Designing a nanobody against a DUF4926 domain

A binding site that mixes greasy side chains with exposed polar groups poses a chemical problem: the binder must cover the former without leaving the latter short of hydrogen-bond partners. The site considered here, on the DUF4926 domain-containing protein of Spirosoma telluris, offered such a mixture across its strands and loops. All structures were computed, and every binding effect should be read as a prediction drawn from them.

The target sequence was: MEKSLQLLDIVALLSELPDEKLSIGQVGTIVEELADNVYEVEFADSKGRTLTTCAVEAKDLLKLTHELAV

The starting nanobody was: QVQLQESGGGLVQPGGSLRLSCAASGFISSILIMRWYRQAPGEEREFVAFIVPAEGVTNYADSVKGRFTISRDNGKNTLYLQMNSLKPEDTAVYFCVAFTDSLTDSWGQGTQVTVSS

Co-folded model of the target and the binder:
């Protein structure tokens, strides 16, 4: 499965990034594609303030989408 | 908006088990990821587990892997955290958190888990 990550996708972090003080499950928004499989992601706190913006490999990101309504 | 109500907390001896529940109501189809966090007195909140409803993907903090299991019921209204082999270090208030397509978190009120002899 190839992850189809694009600008402005909402993503969840799959690995801890301790240098950035980010944990698994932190939610962010893709703000730039830096290279193949590397994205600049803006992570925000629960109040919407930017915690940090950093480069993250695609393998450490999970695109968030809605469940299909049936 | 989504409203969350935790239950199932309590006092348990080391090695025991508890199952936490988080009942979701409101516009639950807007939920993108659901998480459990915990906070011990004087500590910062700590990630415990998440589930992504659309993909069924789950993930856990290293401190709880193999002991805790996150899940949802078929009706998609209730999030569970099955906690086995509990340790005193697991003592905390446990919070259910939903992130929605409005790009905000909705938090429950928390349920206390105390692991003590």

Residues are numbered sequentially along each chain, without an antibody numbering scheme. All changes were made in the binder, each variant being built on and compared with the current lead, the best design up to that point.

Owing to R35T and P53I, the complex was predicted to strengthen. In CDR1, R35 had hydrogen-bonded to the backbone of target G25, which threonine only grazed. In CDR2, isoleucine gave up most of proline's contact with target E67. Binder L32 gained packing on target I10, but other contacts disappeared, so the improvement had no obvious explanation. Both changes were kept.

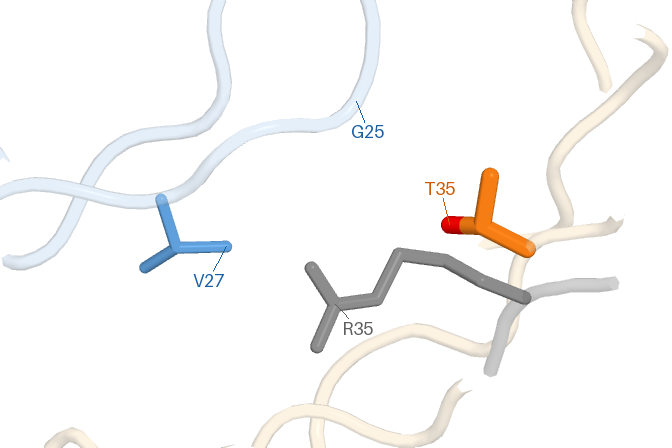
R35T near target G25 and V27, with the old side chain gray, the new one orange and target residues blue. Only one of the repeated predictions is pictured each time, with dashes for its possible hydrogen bonds; the discussion ignores those that don't recur across predictions.

In terms of binding the target, I28T with E55N presumably put the binder on par with the current lead. Position 28 in CDR1 made no steady contact in either form, and position 55 in CDR2 lost only a faint touch on target T65. Some packing on target H66 and E67 was traded for contact with target S46. Neither change was kept.

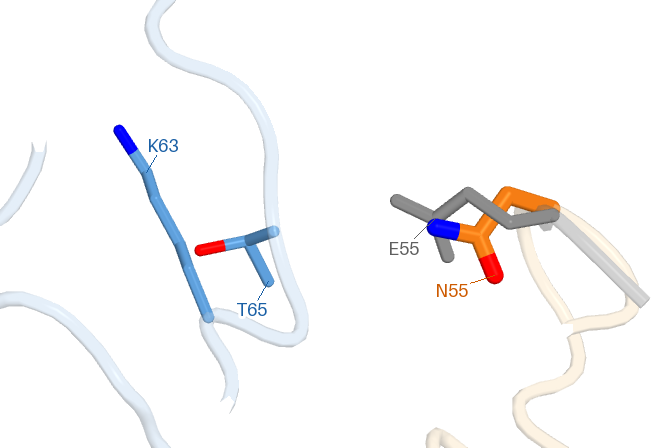
E55N with target K63 and T65.

I33L with A54G probably left the binder holding the target about as tightly. Leucine at CDR1 position 33 lay against target G25 instead of L64, while glycine in CDR2 loosened the contact with target E67. These modest rearrangements were not carried forward.

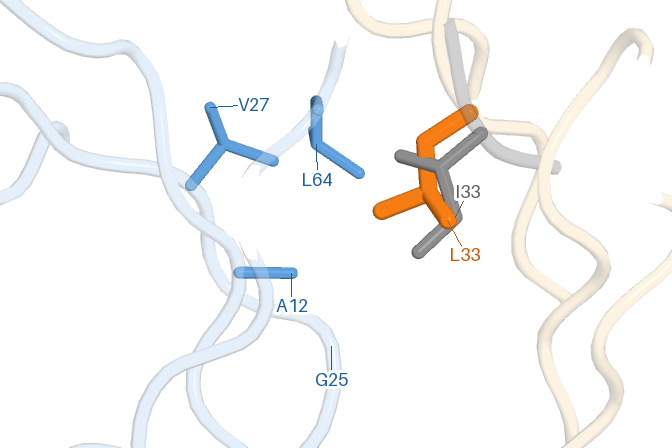
I33L among target A12, G25, V27 and L64.

When L32K and D101S were introduced, predicted binding weakened greatly, and no reliable complex could be modelled. Binder L32 had rested on target I10, L64 and H66, a largely nonpolar patch likely to disfavor lysine's charge. Serine simultaneously replaced the CDR3 carboxylate that had hydrogen-bonded to target H66. The lead was unchanged.

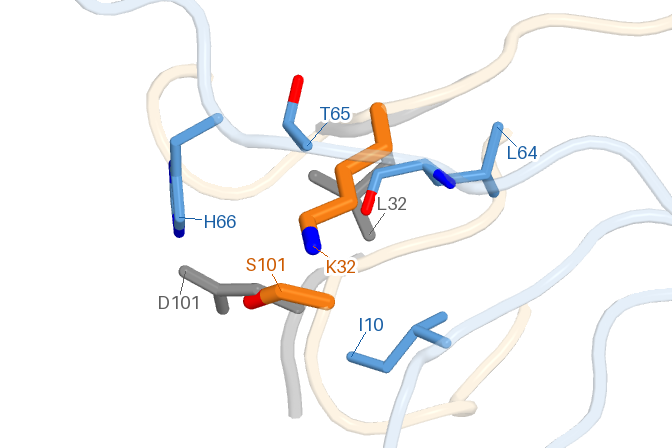
L32K and D101S laid onto the earlier pose, near target I10, L64 and H66.

With V57T and F99A, the modelled complex grew stronger. Position 57 in CDR2 had no steady contact before or after. In CDR3, alanine still packed on target V27 as phenylalanine had, suggesting that the ring was unnecessary, although neither change was tested alone. This variant became the lead.

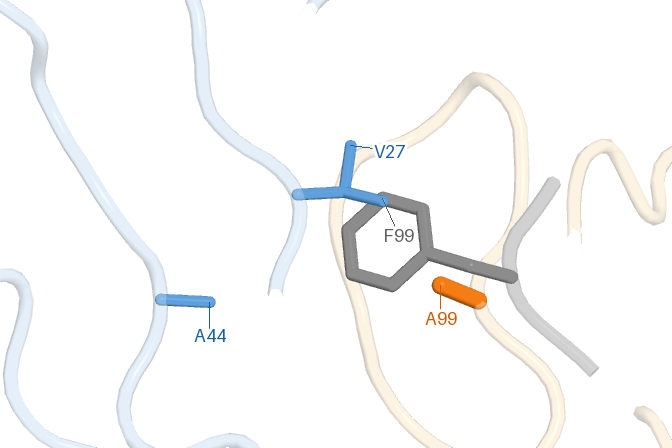
F99A beside target V27 and A44.

L32F, F50D and D101T presumably made the binder far inferior to the current lead, and its placement became uncertain. In CDR2, F50 had covered target L14, I24, G25 and L62, where a carboxylate would be costly to strip of water. Added bulk at 32 and removal of the aspartate that bonded to target H66 may also have contributed. The variant was discarded.

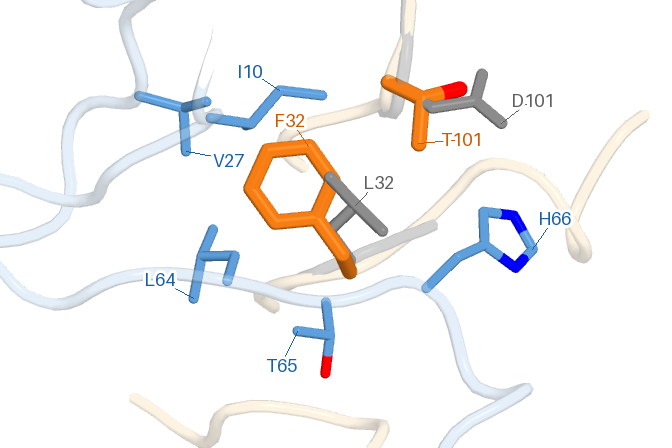
L32F and D101T laid onto the earlier pose, near target I10, L64 and H66.

I33F, F50E and A99G probably left the binder gripping much less tightly, again without a dependable pose. An acid once more faced the nonpolar patch at position 50. Meanwhile, a ring replaced the isoleucine on target L64, and glycine removed the methyl group next to target V27. All three changes were dropped.

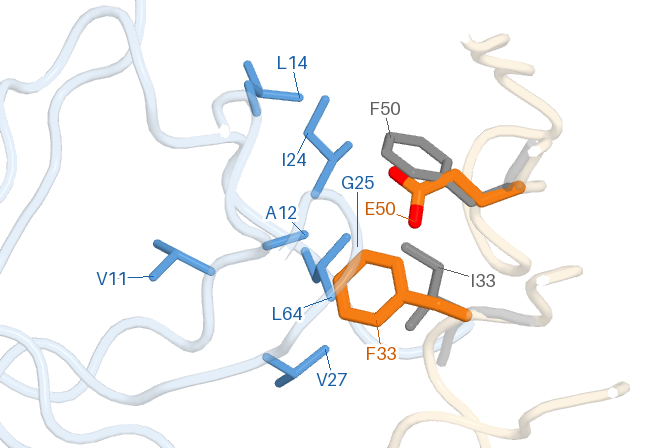
F50E and I33F laid onto the earlier pose, near target L14, I24, G25 and L64.

When I33L, T35I and D105R were introduced, predicted binding improved. In CDR3, D105 had scarcely reached target S46. Arginine, long and rich in hydrogen-bond donors, bonded to target Q26 and the backbone of G25 and lay along target Q26, V27 and S46, while its own backbone paired with that of S46. Binder I35 packed on target G25, which threonine had only skimmed, and L33 lightly touched several nonpolar residues.

Nearby, binder L103, T104 and W107 gained contacts with target A44, K47 and S46, respectively. Arginine seemed the likeliest contributor, though it was not isolated, and all three changes entered the lead.

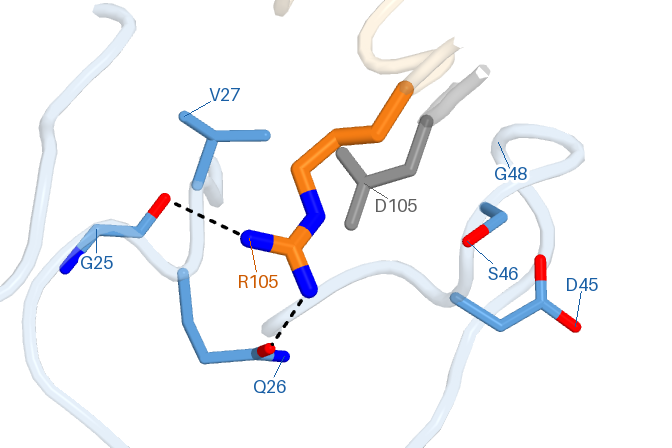
D105R with target G25, Q26, V27 and S46.

Owing to E55D, T104R and R105E, the complex was expected to weaken. Binder E105 retained contact with target S46 but, lacking arginine's donors, lost the bonds to target G25 and Q26. Binder R104 bonded to the backbone of target K47, and D55 took over target H66 from binder D101. These gains evidently did not compensate, and the lead stood.

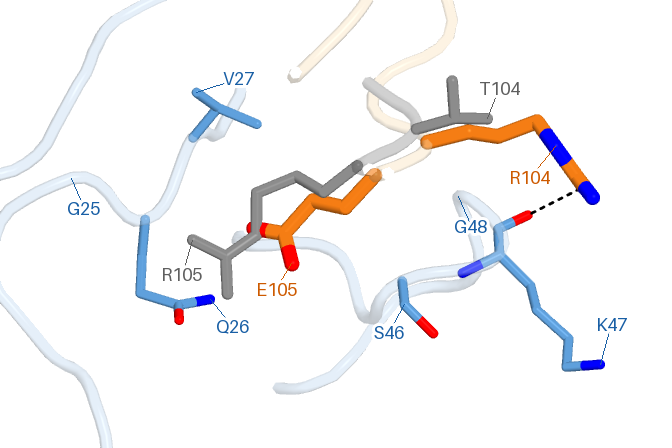
R105E and T104R near target G25, Q26, S46 and K47.

For target binding, L32F, V52I and D101S presumably made the binder inferior to the current lead. The pose shifted, with phenylalanine leaving target I10 and H66 for A12, V27 and L62, and CDR2 position 52 moving from target L64 to L14 and L62. Serine lost the bond to target H66, and binder Y37 lost its bond to the backbone of target I24. The new packing apparently came at the expense of a better alignment, and the variant was set aside.

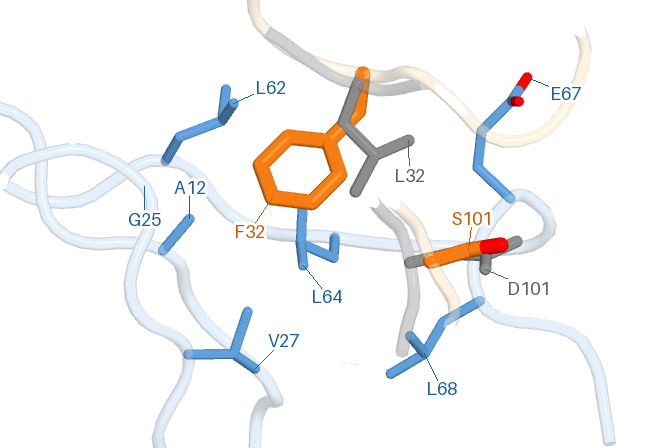
L32F and D101S near target A12, V27, L62 and L68, with the old binder laid onto the new pose.

S30P with L32Y probably left the binder attached far less tightly, and no convincing pose emerged. Binder S30 had only brushed target H66, but proline could have constrained CDR1. Tyrosine brought a bulky ring and a hydroxyl to leucine's place on target I10 and L64. Neither change was retained.

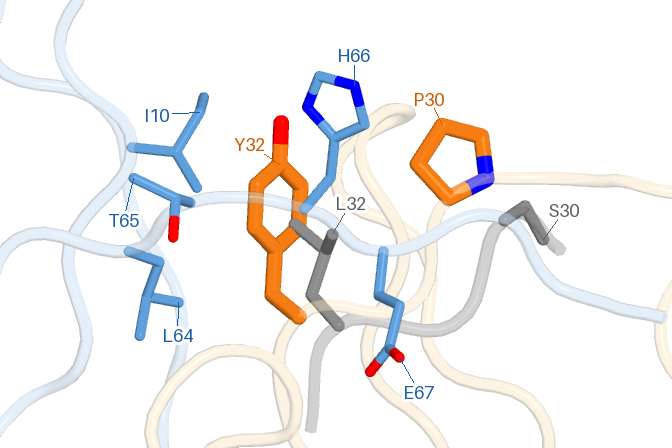
L32Y and S30P near target I10, L64 and H66.

When E55F, S102L and R105N were introduced, computed binding fell sharply. Asparagine kept none of arginine's steady contacts, perhaps because it was too short. Leucine at CDR3 position 102 found no partner where serine had grazed target G48. Phenylalanine packed on target L64, T65 and H66, but binder D101 lost its bond to that histidine. The lead remained in place.

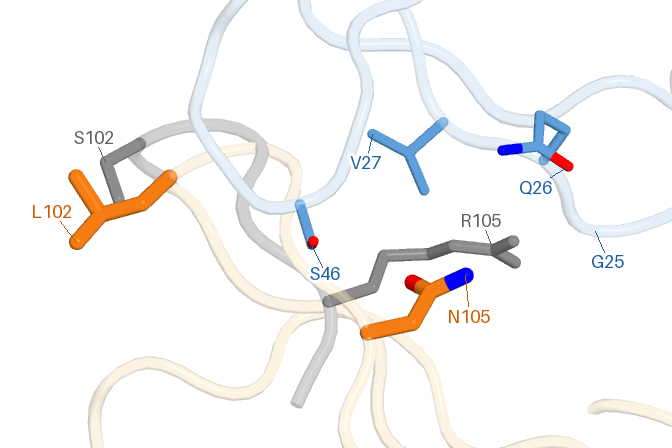
R105N and S102L with target G25, Q26, V27 and S46.

With F50Y and T104L, the predicted complex became much weaker and lacked a credible pose. Tyrosine added a hydroxyl to the ring lying on target L14, I24 and L62, possibly crowding the patch or burying an unpaired polar group. Leucine replaced the threonine against target K47. Both changes were rejected.

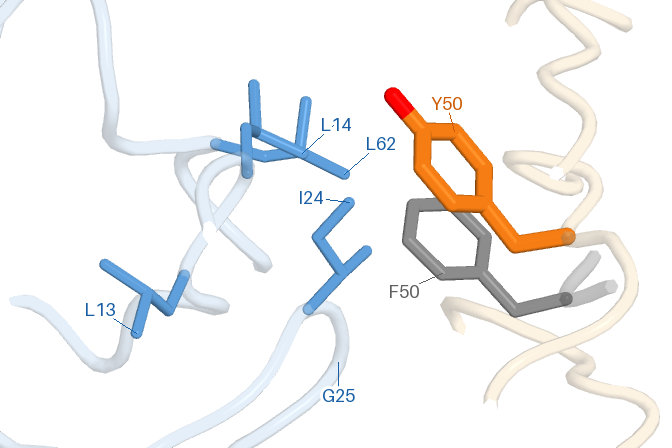
F50Y among target L14, I24, G25 and L62.

D101N with R105K presumably made a far poorer binder than the current lead. Lysine preserved the positive charge and the bonds to target Q26 and S46, but lost the bond to target G25 and the packing on Q26 and V27. This hinted that arginine's broad guanidinium mattered beyond its charge. However, N101 also abandoned target H66, so the causes could not be separated. The variant was dropped.

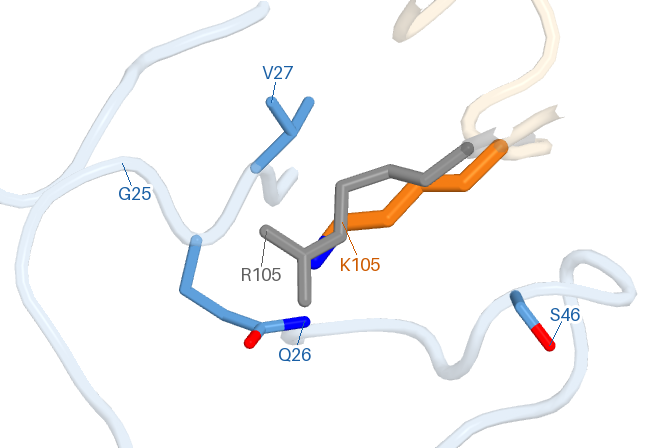
R105K with target G25, Q26, V27 and S46.

D101N with T104L probably left the binder holding less tightly. Asparagine again let go of target H66. Leucine packed on target S46 as well as K47, but neighboring binder R105 lost its packing and backbone bond with S46. Since T104L allowed a pose here, F50Y seemed the likelier cause of the earlier loss of one. The lead did not change.

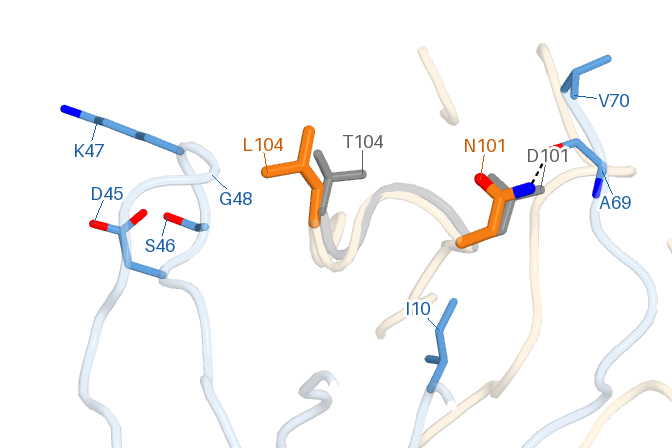
T104L and D101N near target I10, S46 and K47.

When L32W and V52L were introduced, predicted binding weakened greatly. Tryptophan settled on target A12, G25, L62 and L64 in a shifted pose, while position 52 lost its packing on target L64. Binder I35, F50 and A99 lost contact with target G25, L62 and V27, respectively. As with phenylalanine, a ring at 32 seemed incompatible with the established fit, and the variant was discarded.

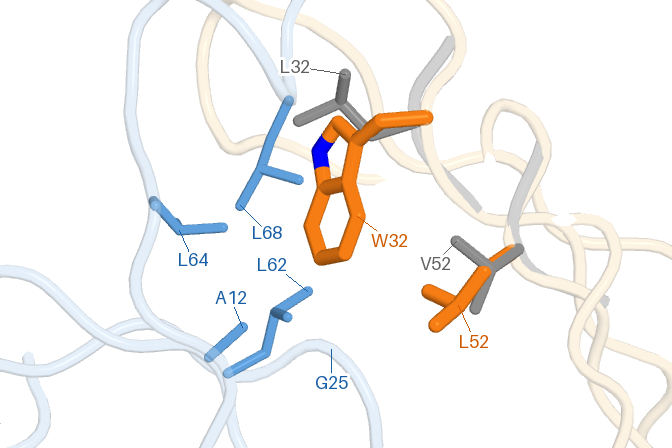
L32W and V52L near target A12, G25, L62 and L64, with the old binder laid onto the new pose.

Owing to L32I, F50L and E55N, the complex was predicted to strengthen. Isoleucine kept only the packing on target L64, and leucine lightly touched target L14 and L62, while binder V52 and N59 gained packing on L62 and L14, respectively. Binder N55 hydrogen-bonded to target H66 and packed against it, taking over from D101. E55N had made no such contact earlier, so its effect apparently depended on its surroundings. All three changes were carried forward.

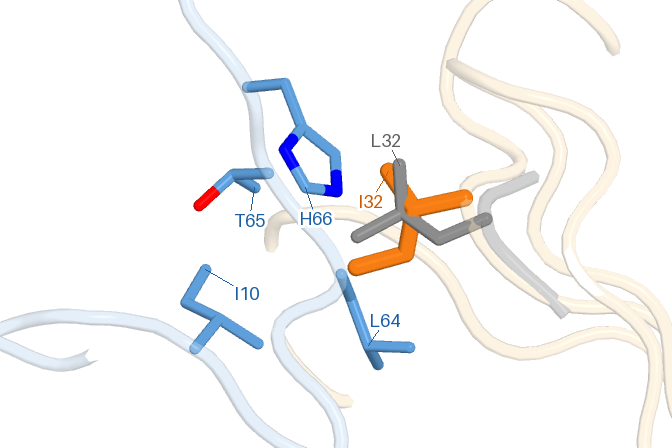
L32I beside target I10, L64, T65 and H66.

A99F with T104S presumably made the binder far inferior to the current lead. The restored ring packed on target V27, which alanine now barely reached, but binder L103 lost its own contact there, possibly through crowding. Serine lost threonine's packing on target K47, and binder N55 released target H66. Neither change was kept.

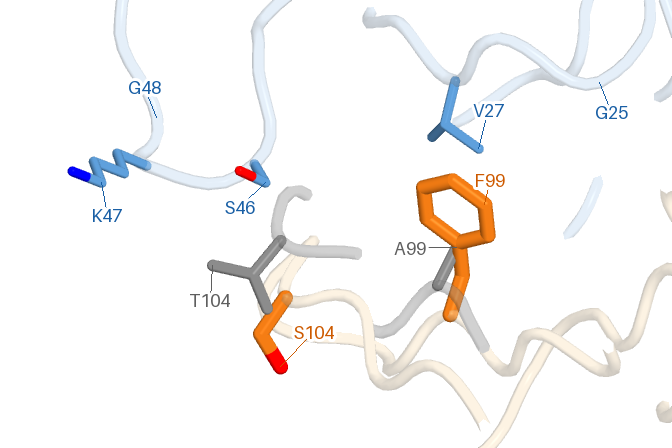
T104S and A99F near target V27, S46 and K47.

The best design overall was therefore the lead that had acquired L32I, F50L and E55N, and its predicted binding was far better than that of the start. Its sequence was: QVQLQESGGGLVQPGGSLRLSCAASGFISSIILMIWYRQAPGEEREFVALIVIANGTTNYADSVKGRFTISRDNGKNTLYLQMNSLKPEDTAVYFCVAATDSLTRSWGQGTQVTVSS

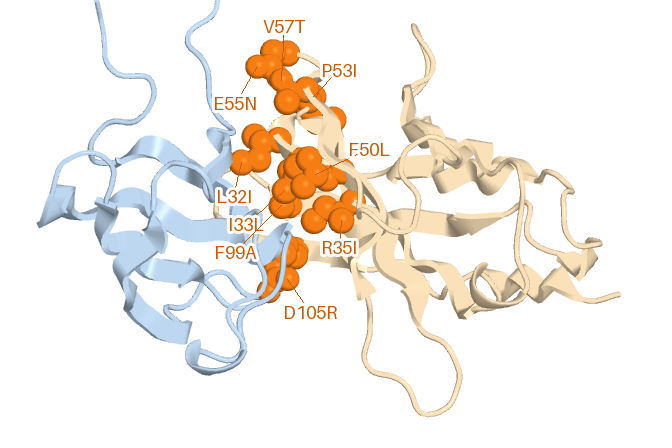
The final complex, with the target pale blue, the binder pale orange and side chains that differ from the start as orange spheres.

The predictions favored aliphatic side chains over the target's nonpolar surface: binder I32 and L33 on target L64, I35 on G25, V52 on L62 and L64, and L103 on I10, V27 and A44. In the binder framework, F47 packed on target I24 and Y37 bonded to its backbone. Position 50 suited leucine or phenylalanine, and position 99 suited alanine.

At the polar edges, the models favored a hydrogen-bond partner for target H66, first binder D101 and finally N55, together with threonine at 104 against target K47. Arginine was preferred at 105, although its only steady contacts in the final model were with target S46. Because changes always came in groups, these preferences remained inferences. The predictions argued against rings or lysine at 32, acids or tyrosine at 50, renewed bulk at 99, and replacing D101, T104 or R105.